Antibody Fv mutations at a helical surface of a DUF3263 protein

The surface that the binder covers is a mostly helical stretch toward the C-terminus of a DUF3263 domain-containing protein from Micrococcaceae. It mixes acidic and basic side chains with a few hydrophobic ones and ends in a short loop. The binder is an antibody Fv, a pair of heavy and light variable domains.

Target sequence: MGAQAGELDEQQRAILDLEKRRFKYQGAKERAIGAQLGMPVTEYYQRLNALLDTEAAWAAEPVLVRRLRELRDS

Starting Fv: VH: EVKLLESGGGLVKPGGSLKLSCTASGIDFSKYDFSWVRQIPEKRLEWVASIGVDGSATYPDSVAGRFTISRDNVRNILYLQMSSLRSEDTALYYCARGFRLKYWGQGTLVTVSS VL: DIVMTQAAFSNPVTLGTSASISCRSTKSLLDSEGDTWLYWYLQKPGQSPQLLIYQASKRASGVPNRFSSSGSGTDFTLRISRVEAEDVGVYYCAQAFDRHRTFGGGTKLEIK

Predicted starting complex, target first:
Amino acid sequence: MGAQAGELDEQQRAILDLEKRRFKYQGAKERAIGAQLGMPVTEYYQRLNALLDTEAAWAAEPVLVRRLRELRDS
Amino acid sequence: EVKLLESGGGLVKPGGSLKLSCTASGIDFSKYDFSWVRQIPEKRLEWVASIGVDGSATYPDSVAGRFTISRDNVRNILYLQMSSLRSEDTALYYCARGFRLKYWGQGTLVTVSS
Amino acid sequence: DIVMTQAAFSNPVTLGTSASISCRSTKSLLDSEGDTWLYWYLQKPGQSPQLLIYQASKRASGVPNRFSSSGSGTDFTLRISRVEAEDVGVYYCAQAFDRHRTFGGGTKLEIK
Repeated sequence: MGAQAGELDEQQRAILDLEKRRFKYQGAKERAIGAQLGMPVTEYYQRLNALLDTEAAWAAEPVLVRRLRELRDS
Repeated sequence: EVKLLESGGGLVKPGGSLKLSCTASGIDFSKYDFSWVRQIPEKRLEWVASIGVDGSATYPDSVAGRFTISRDNVRNILYLQMSSLRSEDTALYYCARGFRLKYWGQGTLVTVSS
Repeated sequence: DIVMTQAAFSNPVTLGTSASISCRSTKSLLDSEGDTWLYWYLQKPGQSPQLLIYQASKRASGVPNRFSSSGSGTDFTLRISRVEAEDVGVYYCAQAFDRHRTFGGGTKLEIK
């Protein structure tokens, strides 16, 4: 859920930015989630999953969102 | 085994309303996108609504403002509320799961006629 | 919206021979990461559509390898080697590049 239709809030932008990064292994990603977003890993993925459905995320990062939504449906 | 079953179709006059349902079994309903796709007999398929995991909906211009897709994640039911129906809305309406549209129901027929 | 175009009929084919079904889009379906968002569905007589190919080249679970898909960013071909009687039906291409999904008009495959 975003604060306004068509726009990402600061945390949503940060989540998408982190998803665009390449990590060598999952542990590095989890440390980055904690360090950069200050949230538990389970909360991170819950928020990411909801974010993928938003118009704002699609408009901002169509390639990433399309790929992640396809993977979610596998 | 994934099963989708549509219901609620029927005969309705132009300008009328109708609510379709799609029950889902064999899946974790709350994890997936769902869509409604319609087919005029022996003609093309037309996507008419999608709903995401968080309940965000998308529609083509042809039905925007007239159709509303919704989901009940407790009862595992997908809905399509149709209003201001027109003769060109006459079609077989399918529900389908996911971004790939991998699983489809059998369809429910909506006829809009005077 | 992206328009997907197909011929309404293929030439009737003899069982055991190959068939090709063409699809064209008004916009490239290739994204900047190299994925192509074209999908193929088969609707057999009296049945619901079933997924054959996703992301232009990936076969859905249970689809025989005699089905394959090729093409550029706007021009696509579904090939069916060794056509069987069960392959009769209407083949639809579709795009998922856009949020507003669109389907081709369908191509009917007939056996001689």

Binder residues carry the prefix H: or L: for the heavy or light chain, and target residues have no prefix. Numbering is sequential along each chain and follows no antibody scheme. Each step mutates the reference, meaning the best design so far, and is compared with it. All structures and outcomes here are computed, and none has been confirmed by experiment.

Step 1 makes H:F99->W, enlarging an aromatic residue in CDR-H3. The starting Fv has no reliable placement on the target, so neither this phenylalanine nor any other starting residue has assignable contacts. The variant ranks lower. Its placement is also uncertain, and a poor fit of the larger ring is only one possible reason.

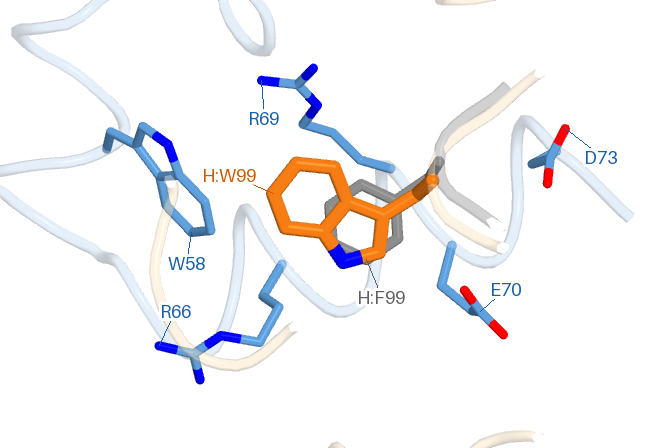
H:F99->W is shown with the old side chain in gray, the new one in orange, and target W58, R66, R69, E70 and D73 in blue. Throughout, dashed lines are the polar contacts of just the one model drawn; only those that persist from model to model count as bonds in the text.

In step 2, H:G52->N adds a polar side chain at a CDR-H2 glycine. The result ranks below the reference and remains without a dependable pose. Glycine fits tight spaces and allows unusual backbone angles, and either property may matter here.

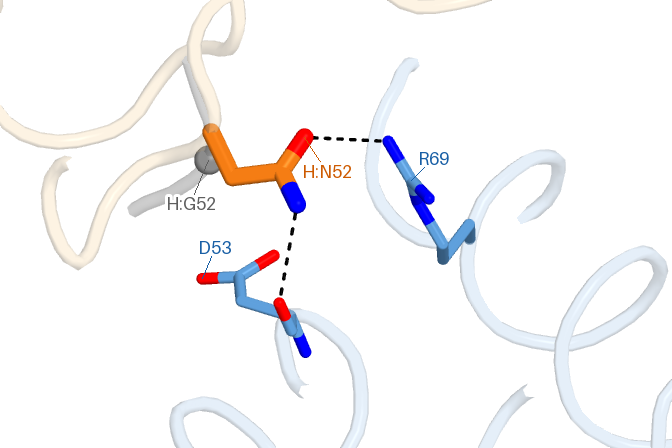
H:G52->N is shown with target D53 and R69.

Step 3, L:R99->A, cuts a long, positively charged side chain in CDR-L3 back to a methyl group. A lower ranking follows. The position may benefit from more bulk than alanine offers, although no trustworthy contacts support that reading.

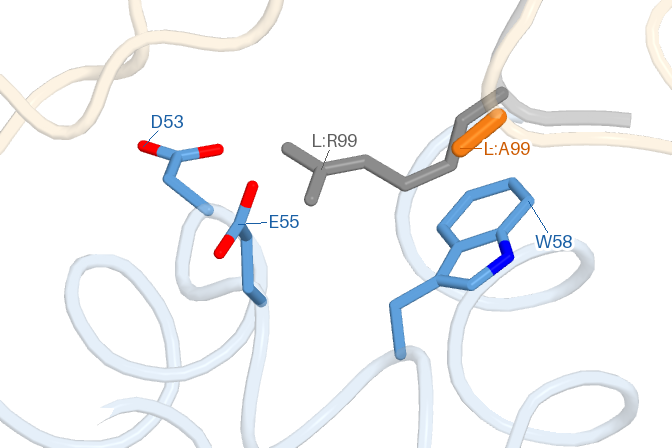
L:R99->A appears beside target D53, E55 and W58.

Step 4 returns to the CDR-H2 glycine with H:G52->R, adding both length and positive charge. This variant ranks lower, with its pose unresolved. Since a neutral amide and a cation both fare worse, the loss of glycine itself is a plausible common cause.

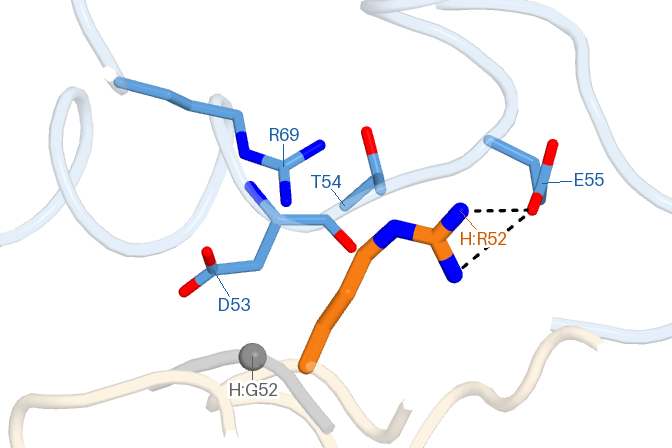
H:G52->R is drawn with target D53, T54, E55 and R69.

Step 5 combines H:F99->L/L:F97->L, replacing an aromatic ring in each CDR3 with a smaller, branched hydrophobic side chain. The pair ranks below the reference. No reliable interface emerges, and the cost cannot be assigned to either mutation alone.

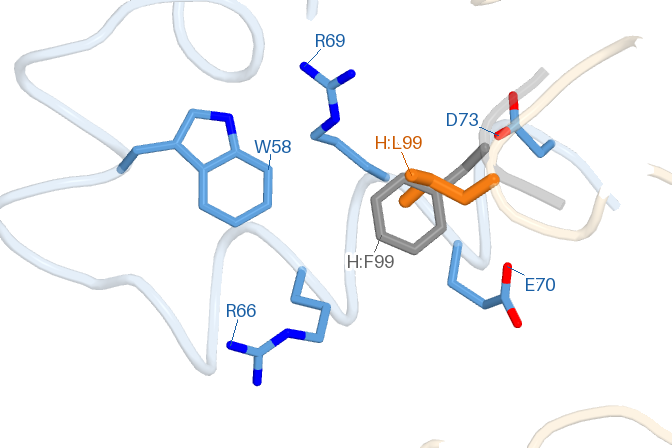
H:F99->L is shown with target W58, R66, R69, E70 and D73.

In step 6, L:D31->W exchanges a small acidic residue in CDR-L1 for the largest aromatic one. The design ranks lower. With its placement in doubt, the effects of lost charge and added bulk cannot be separated.

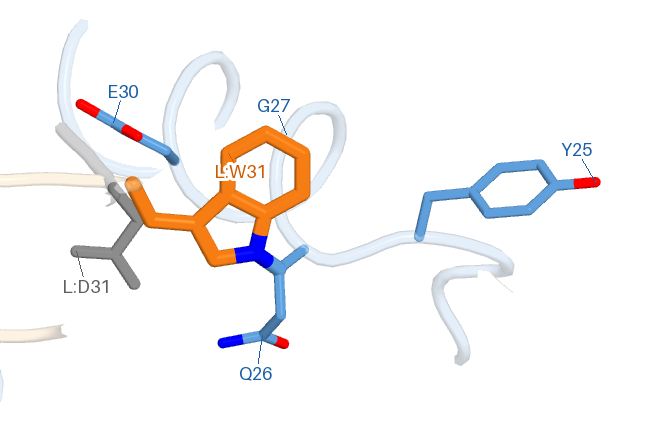
L:D31->W is shown with target Y25, Q26, G27 and E30, with the old binder overlaid on the new pose.

Step 7, H:V53->I, lengthens a branched hydrophobic residue in CDR-H2 by one carbon. The ranking is essentially unchanged, as might be expected of such similar side chains. The pose stays uncertain, and valine is retained.

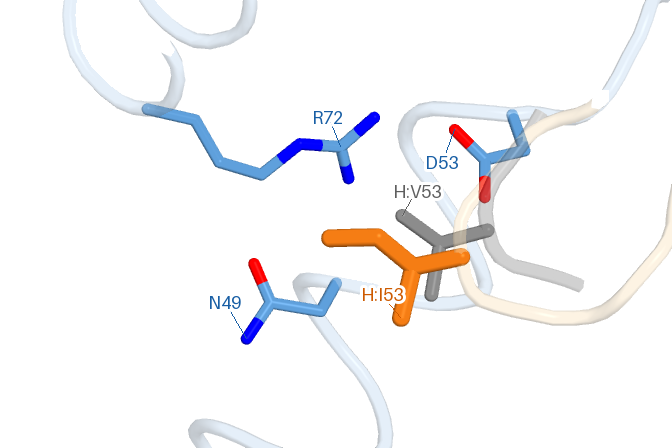
H:V53->I appears with target N49, D53 and R72.

Step 8 makes L:S32->R, putting a long cation in place of a small hydroxyl side chain in CDR-L1. Variant and reference rank about equally, so serine stays. The position seems tolerant, but the mutation does not settle where the Fv sits.

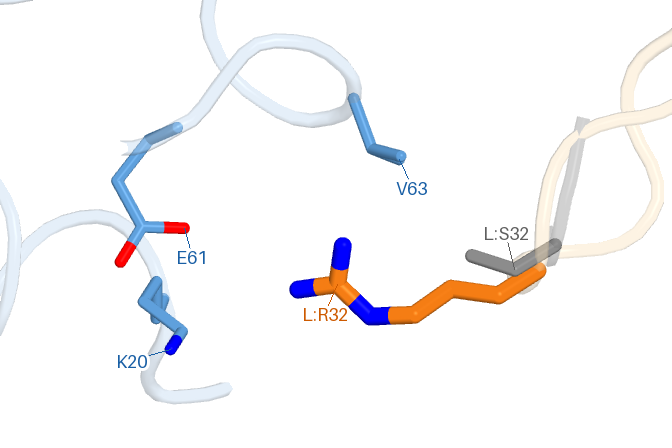
L:S32->R is drawn with target K20, E61 and V63.

In step 9, H:Y32->K trades a CDR-H1 aromatic ring for a flexible, charged chain. It ranks about level with the reference and is not kept. The placement is still unreliable, and nothing suggests that the ring is essential in this background.

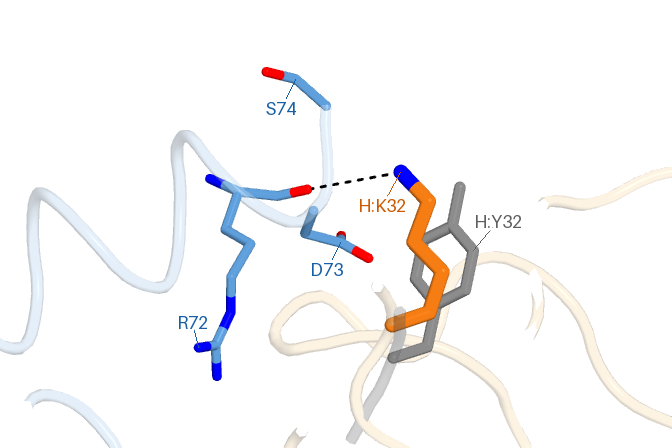
H:Y32->K is shown with target R72, D73 and S74.

Step 10, L:D31->G, removes the side chain of the CDR-L1 aspartate altogether. The variant ranks lower, again without a credible pose. Both a very large and a very small replacement have now lost ground, which suggests that the aspartate itself contributes, perhaps through its charge.

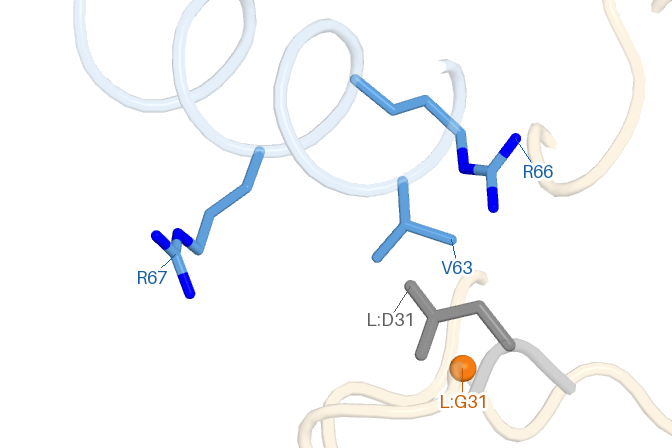
L:D31->G appears with target V63, R66 and R67.

Step 11 reverses a charge further along CDR-L1 with L:D35->K, at an aspartate whose contacts are likewise unknown. This design ranks higher and becomes the reference. The Fv now has a pose reliable enough to read, in which L:K35 lies against target R67. Both residues are positive, so direct charge attraction does not explain the gain. The lysine's hydrocarbon stem may provide packing, or its charge may balance a loop that also carries L:D31 and L:E33.

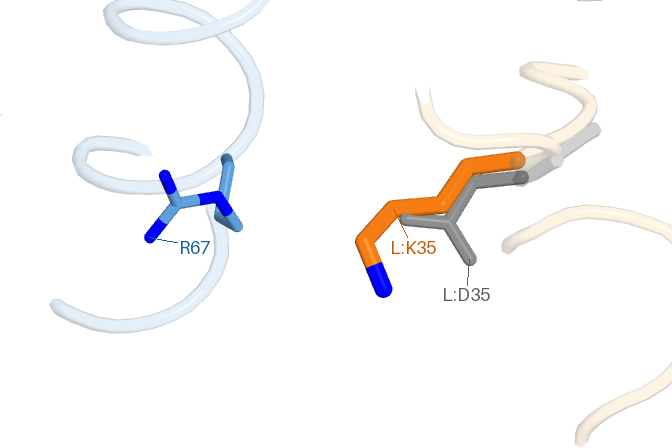
L:D35->K is shown with target R67.

Step 12 applies H:G52->D to the new reference, where the glycine only grazes target D53. The variant ranks far lower, and the defined pose is lost. Repulsion from D53 could contribute, but asparagine and arginine also ranked lower here in the starting background. The inference that fits all three is that this position has little room for a side chain or needs glycine's backbone freedom.

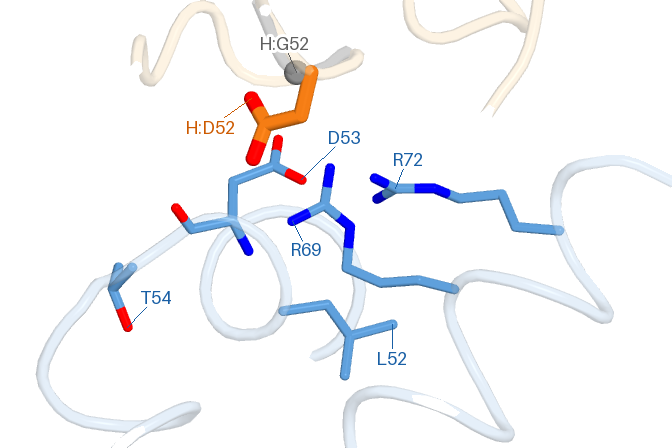
H:G52->D is overlaid on the earlier design's pose, with target L52, D53, T54, R69 and R72.

In step 13, H:R100->K swaps one cation for another in CDR-H3. The arginine rests against target E70, D73 and S74, forms a salt bridge with E70, and hydrogen-bonds to D73 through its own backbone. With lysine the design ranks far higher, and it is carried forward as the reference.

H:K100 still touches E70 and D73 and keeps the backbone hydrogen bond. It gives up the salt bridge and the S74 contact, and adds a hydrogen bond to the backbone of D73. Elsewhere, H:Y32 gains a hydrogen bond to the backbone of S74, while H:F99 stops packing against D73 and L:R99 loses its hydrogen bond to the backbone of D53. The compact amine may fit the target's terminal loop better than a broad guanidinium group does, although these contacts only partly explain so large a gain.

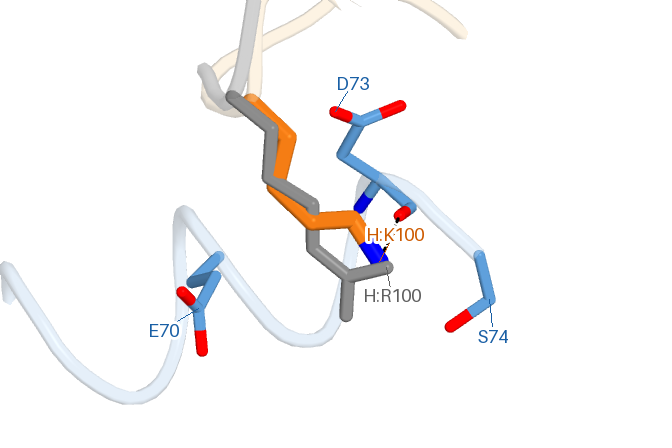
H:R100->K is drawn with target E70, D73 and S74.

Step 14 pairs H:D33->E/L:R99->I. The CDR-H1 aspartate forms salt bridges with target R69 and R72 while lying near the like-charged D53, and the CDR-L3 arginine leans on E55 and W58. Together the mutations rank higher, and both enter the reference.

H:E33 keeps the same salt bridges and the same acidic neighbor, and L:I99 still meets E55 and W58. H:F99 gains contact with W58. Lost are the hydrogen bond from H:Y32 to S74, the packing of H:V53 against R72, and the backbone hydrogen bond from H:D54 to target D53. Glutamate may reach the arginines more comfortably, and isoleucine may offer W58 the nonpolar bulk that alanine lacked in step 3. Neither mutation is tested alone, so the credit belongs to the pair.

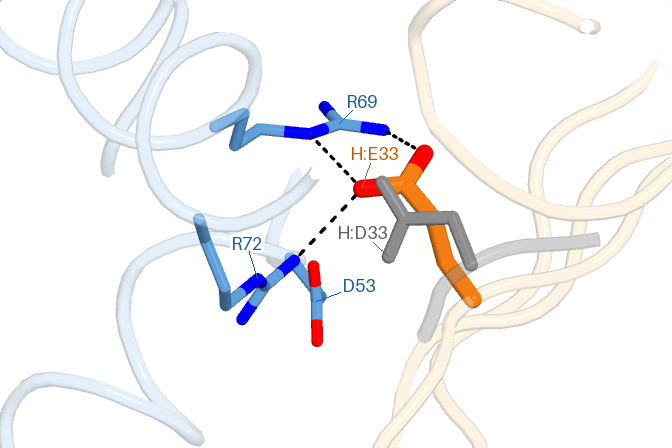
H:D33->E appears with target D53, R69 and R72.

Step 15 makes H:E33->W/H:K100->R. In the reference, the glutamate pairs with target R69 and R72, while the lysine contacts E70 and hydrogen-bonds with D73. The combination ranks far lower. H:W33 lies against R69 but cannot form the salt bridges, and H:R100 recovers its salt bridge to E70 while losing the contacts with D73. Also gone are the contact of H:F99 with W58, that of L:I99 with E55, and the hydrogen bond from L:Y39 to E70. Step 13 suggests that arginine bears some of the cost, and removing the acid probably adds to it, but their shares are unknown.

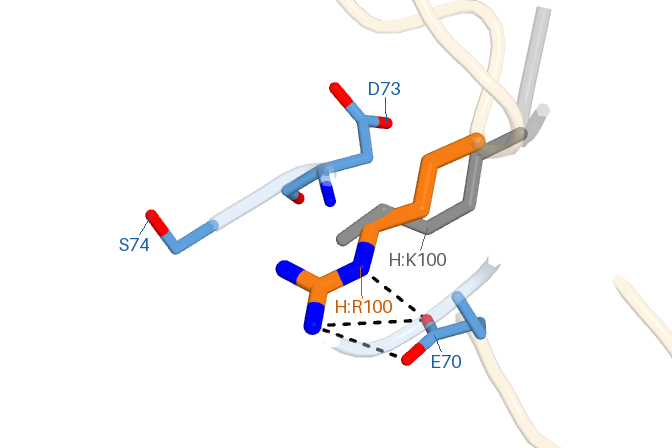
H:K100->R is shown with target E70, D73 and S74.

Step 16 combines H:S30->K/L:W37->Y. The CDR-H1 serine has no persistent contact with the target, whereas the CDR-L1 tryptophan spans R66, R67 and E70. The ranking hardly moves, and the reference stands. H:K30 finds no steady partner, and L:Y37 sits against R66 and hydrogen-bonds to the backbone of R67. Meanwhile H:F99 loses contact with R66, L:Y54 loses contact with E70, and L:R101 comes near the like-charged R69. The new hydrogen bond may roughly offset these costs.

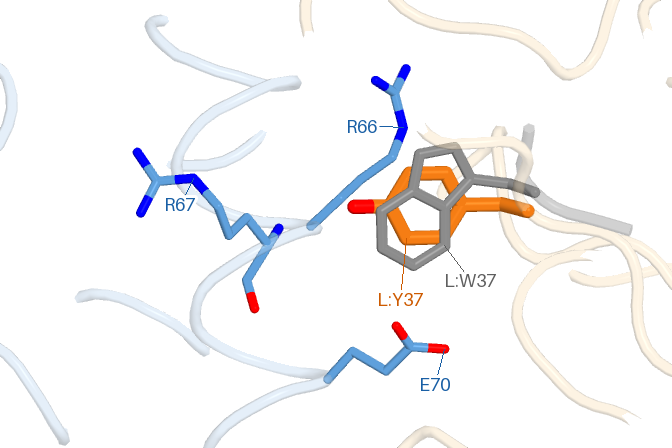
L:W37->Y is drawn with target R66, R67 and E70.

Step 17 makes H:S30->K alone, at the serine that has no steady target partner. It ranks about the same as the reference and is not adopted. The lysine also makes no lasting contact, which probably explains the lack of effect and suggests that L:W37->Y was close to neutral too.

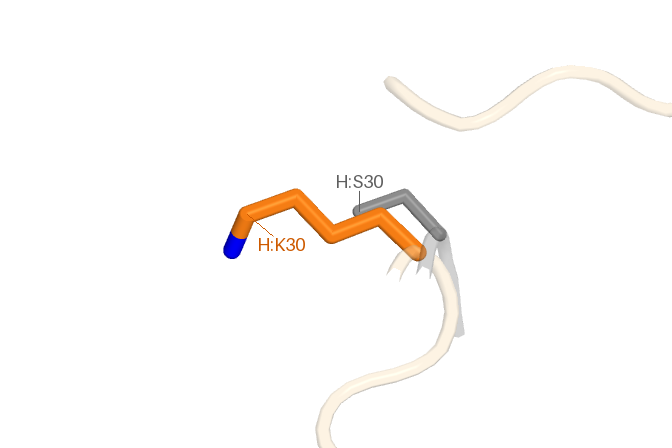
H:S30->K is shown with no target residue near enough to be drawn.

The best design overall is the reference established in step 14, carrying H:D33->E/H:R100->K/L:D35->K/L:R99->I. It ranks far higher than the starting Fv, and its interface is predicted with moderate confidence.

Final Fv: VH: EVKLLESGGGLVKPGGSLKLSCTASGIDFSKYEFSWVRQIPEKRLEWVASIGVDGSATYPDSVAGRFTISRDNVRNILYLQMSSLRSEDTALYYCARGFKLKYWGQGTLVTVSS VL: DIVMTQAAFSNPVTLGTSASISCRSTKSLLDSEGKTWLYWYLQKPGQSPQLLIYQASKRASGVPNRFSSSGSGTDFTLRISRVEAEDVGVYYCAQAFDIHRTFGGGTKLEIK

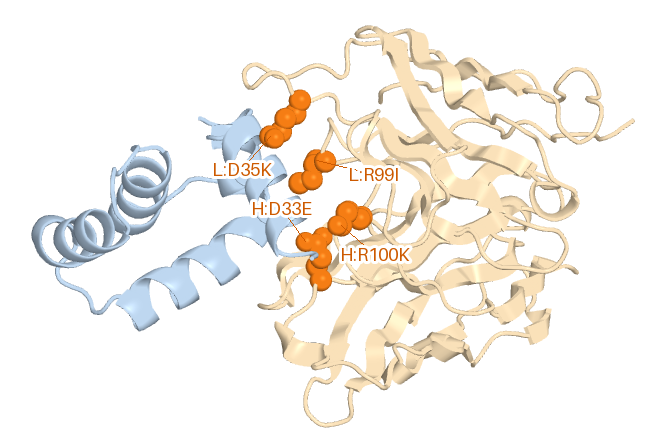
The whole final complex is shown with the target in pale blue, the binder in pale orange, and the side chains that differ from the start as orange spheres.

Against this target, the predictions favor a binder that meets the helical arginines with acids. H:E33 pairs with R69 and R72, L:D31 with R66, and L:E33 with R67, and every variant that removes the acid at H:33 or L:31 ranks lower. The target's own acids take basic and polar partners. D73 forms a salt bridge with H:R97 and hydrogen bonds with H:K100, where lysine is strongly preferred to arginine. E70 hydrogen-bonds with L:Y39 and L:Q55 and rests against the framework residue L:Y54.

Among these charges, the modelled interface relies on aromatic and aliphatic packing. H:F99 covers W58, R66, R69 and E70, L:F97 meets R66, and L:I99 lies on E55 and W58. L:37 appears to accept either tryptophan or tyrosine, and L:35 does better with lysine than with aspartate despite the neighboring R67. In CDR-H2, H:V53, H:D54 and H:S56 cover the edge formed by N49, A50 and D53.

The predictions argue against adding a side chain at H:G52, enlarging H:F99 to tryptophan, replacing both CDR3 phenylalanines with leucine, or trimming L:99 to alanine, and they show no benefit from lysine at H:30, outside the interface. Charge matching is therefore a useful first guide to predicted binding on this surface, provided that each side chain also has the length and shape to suit its position.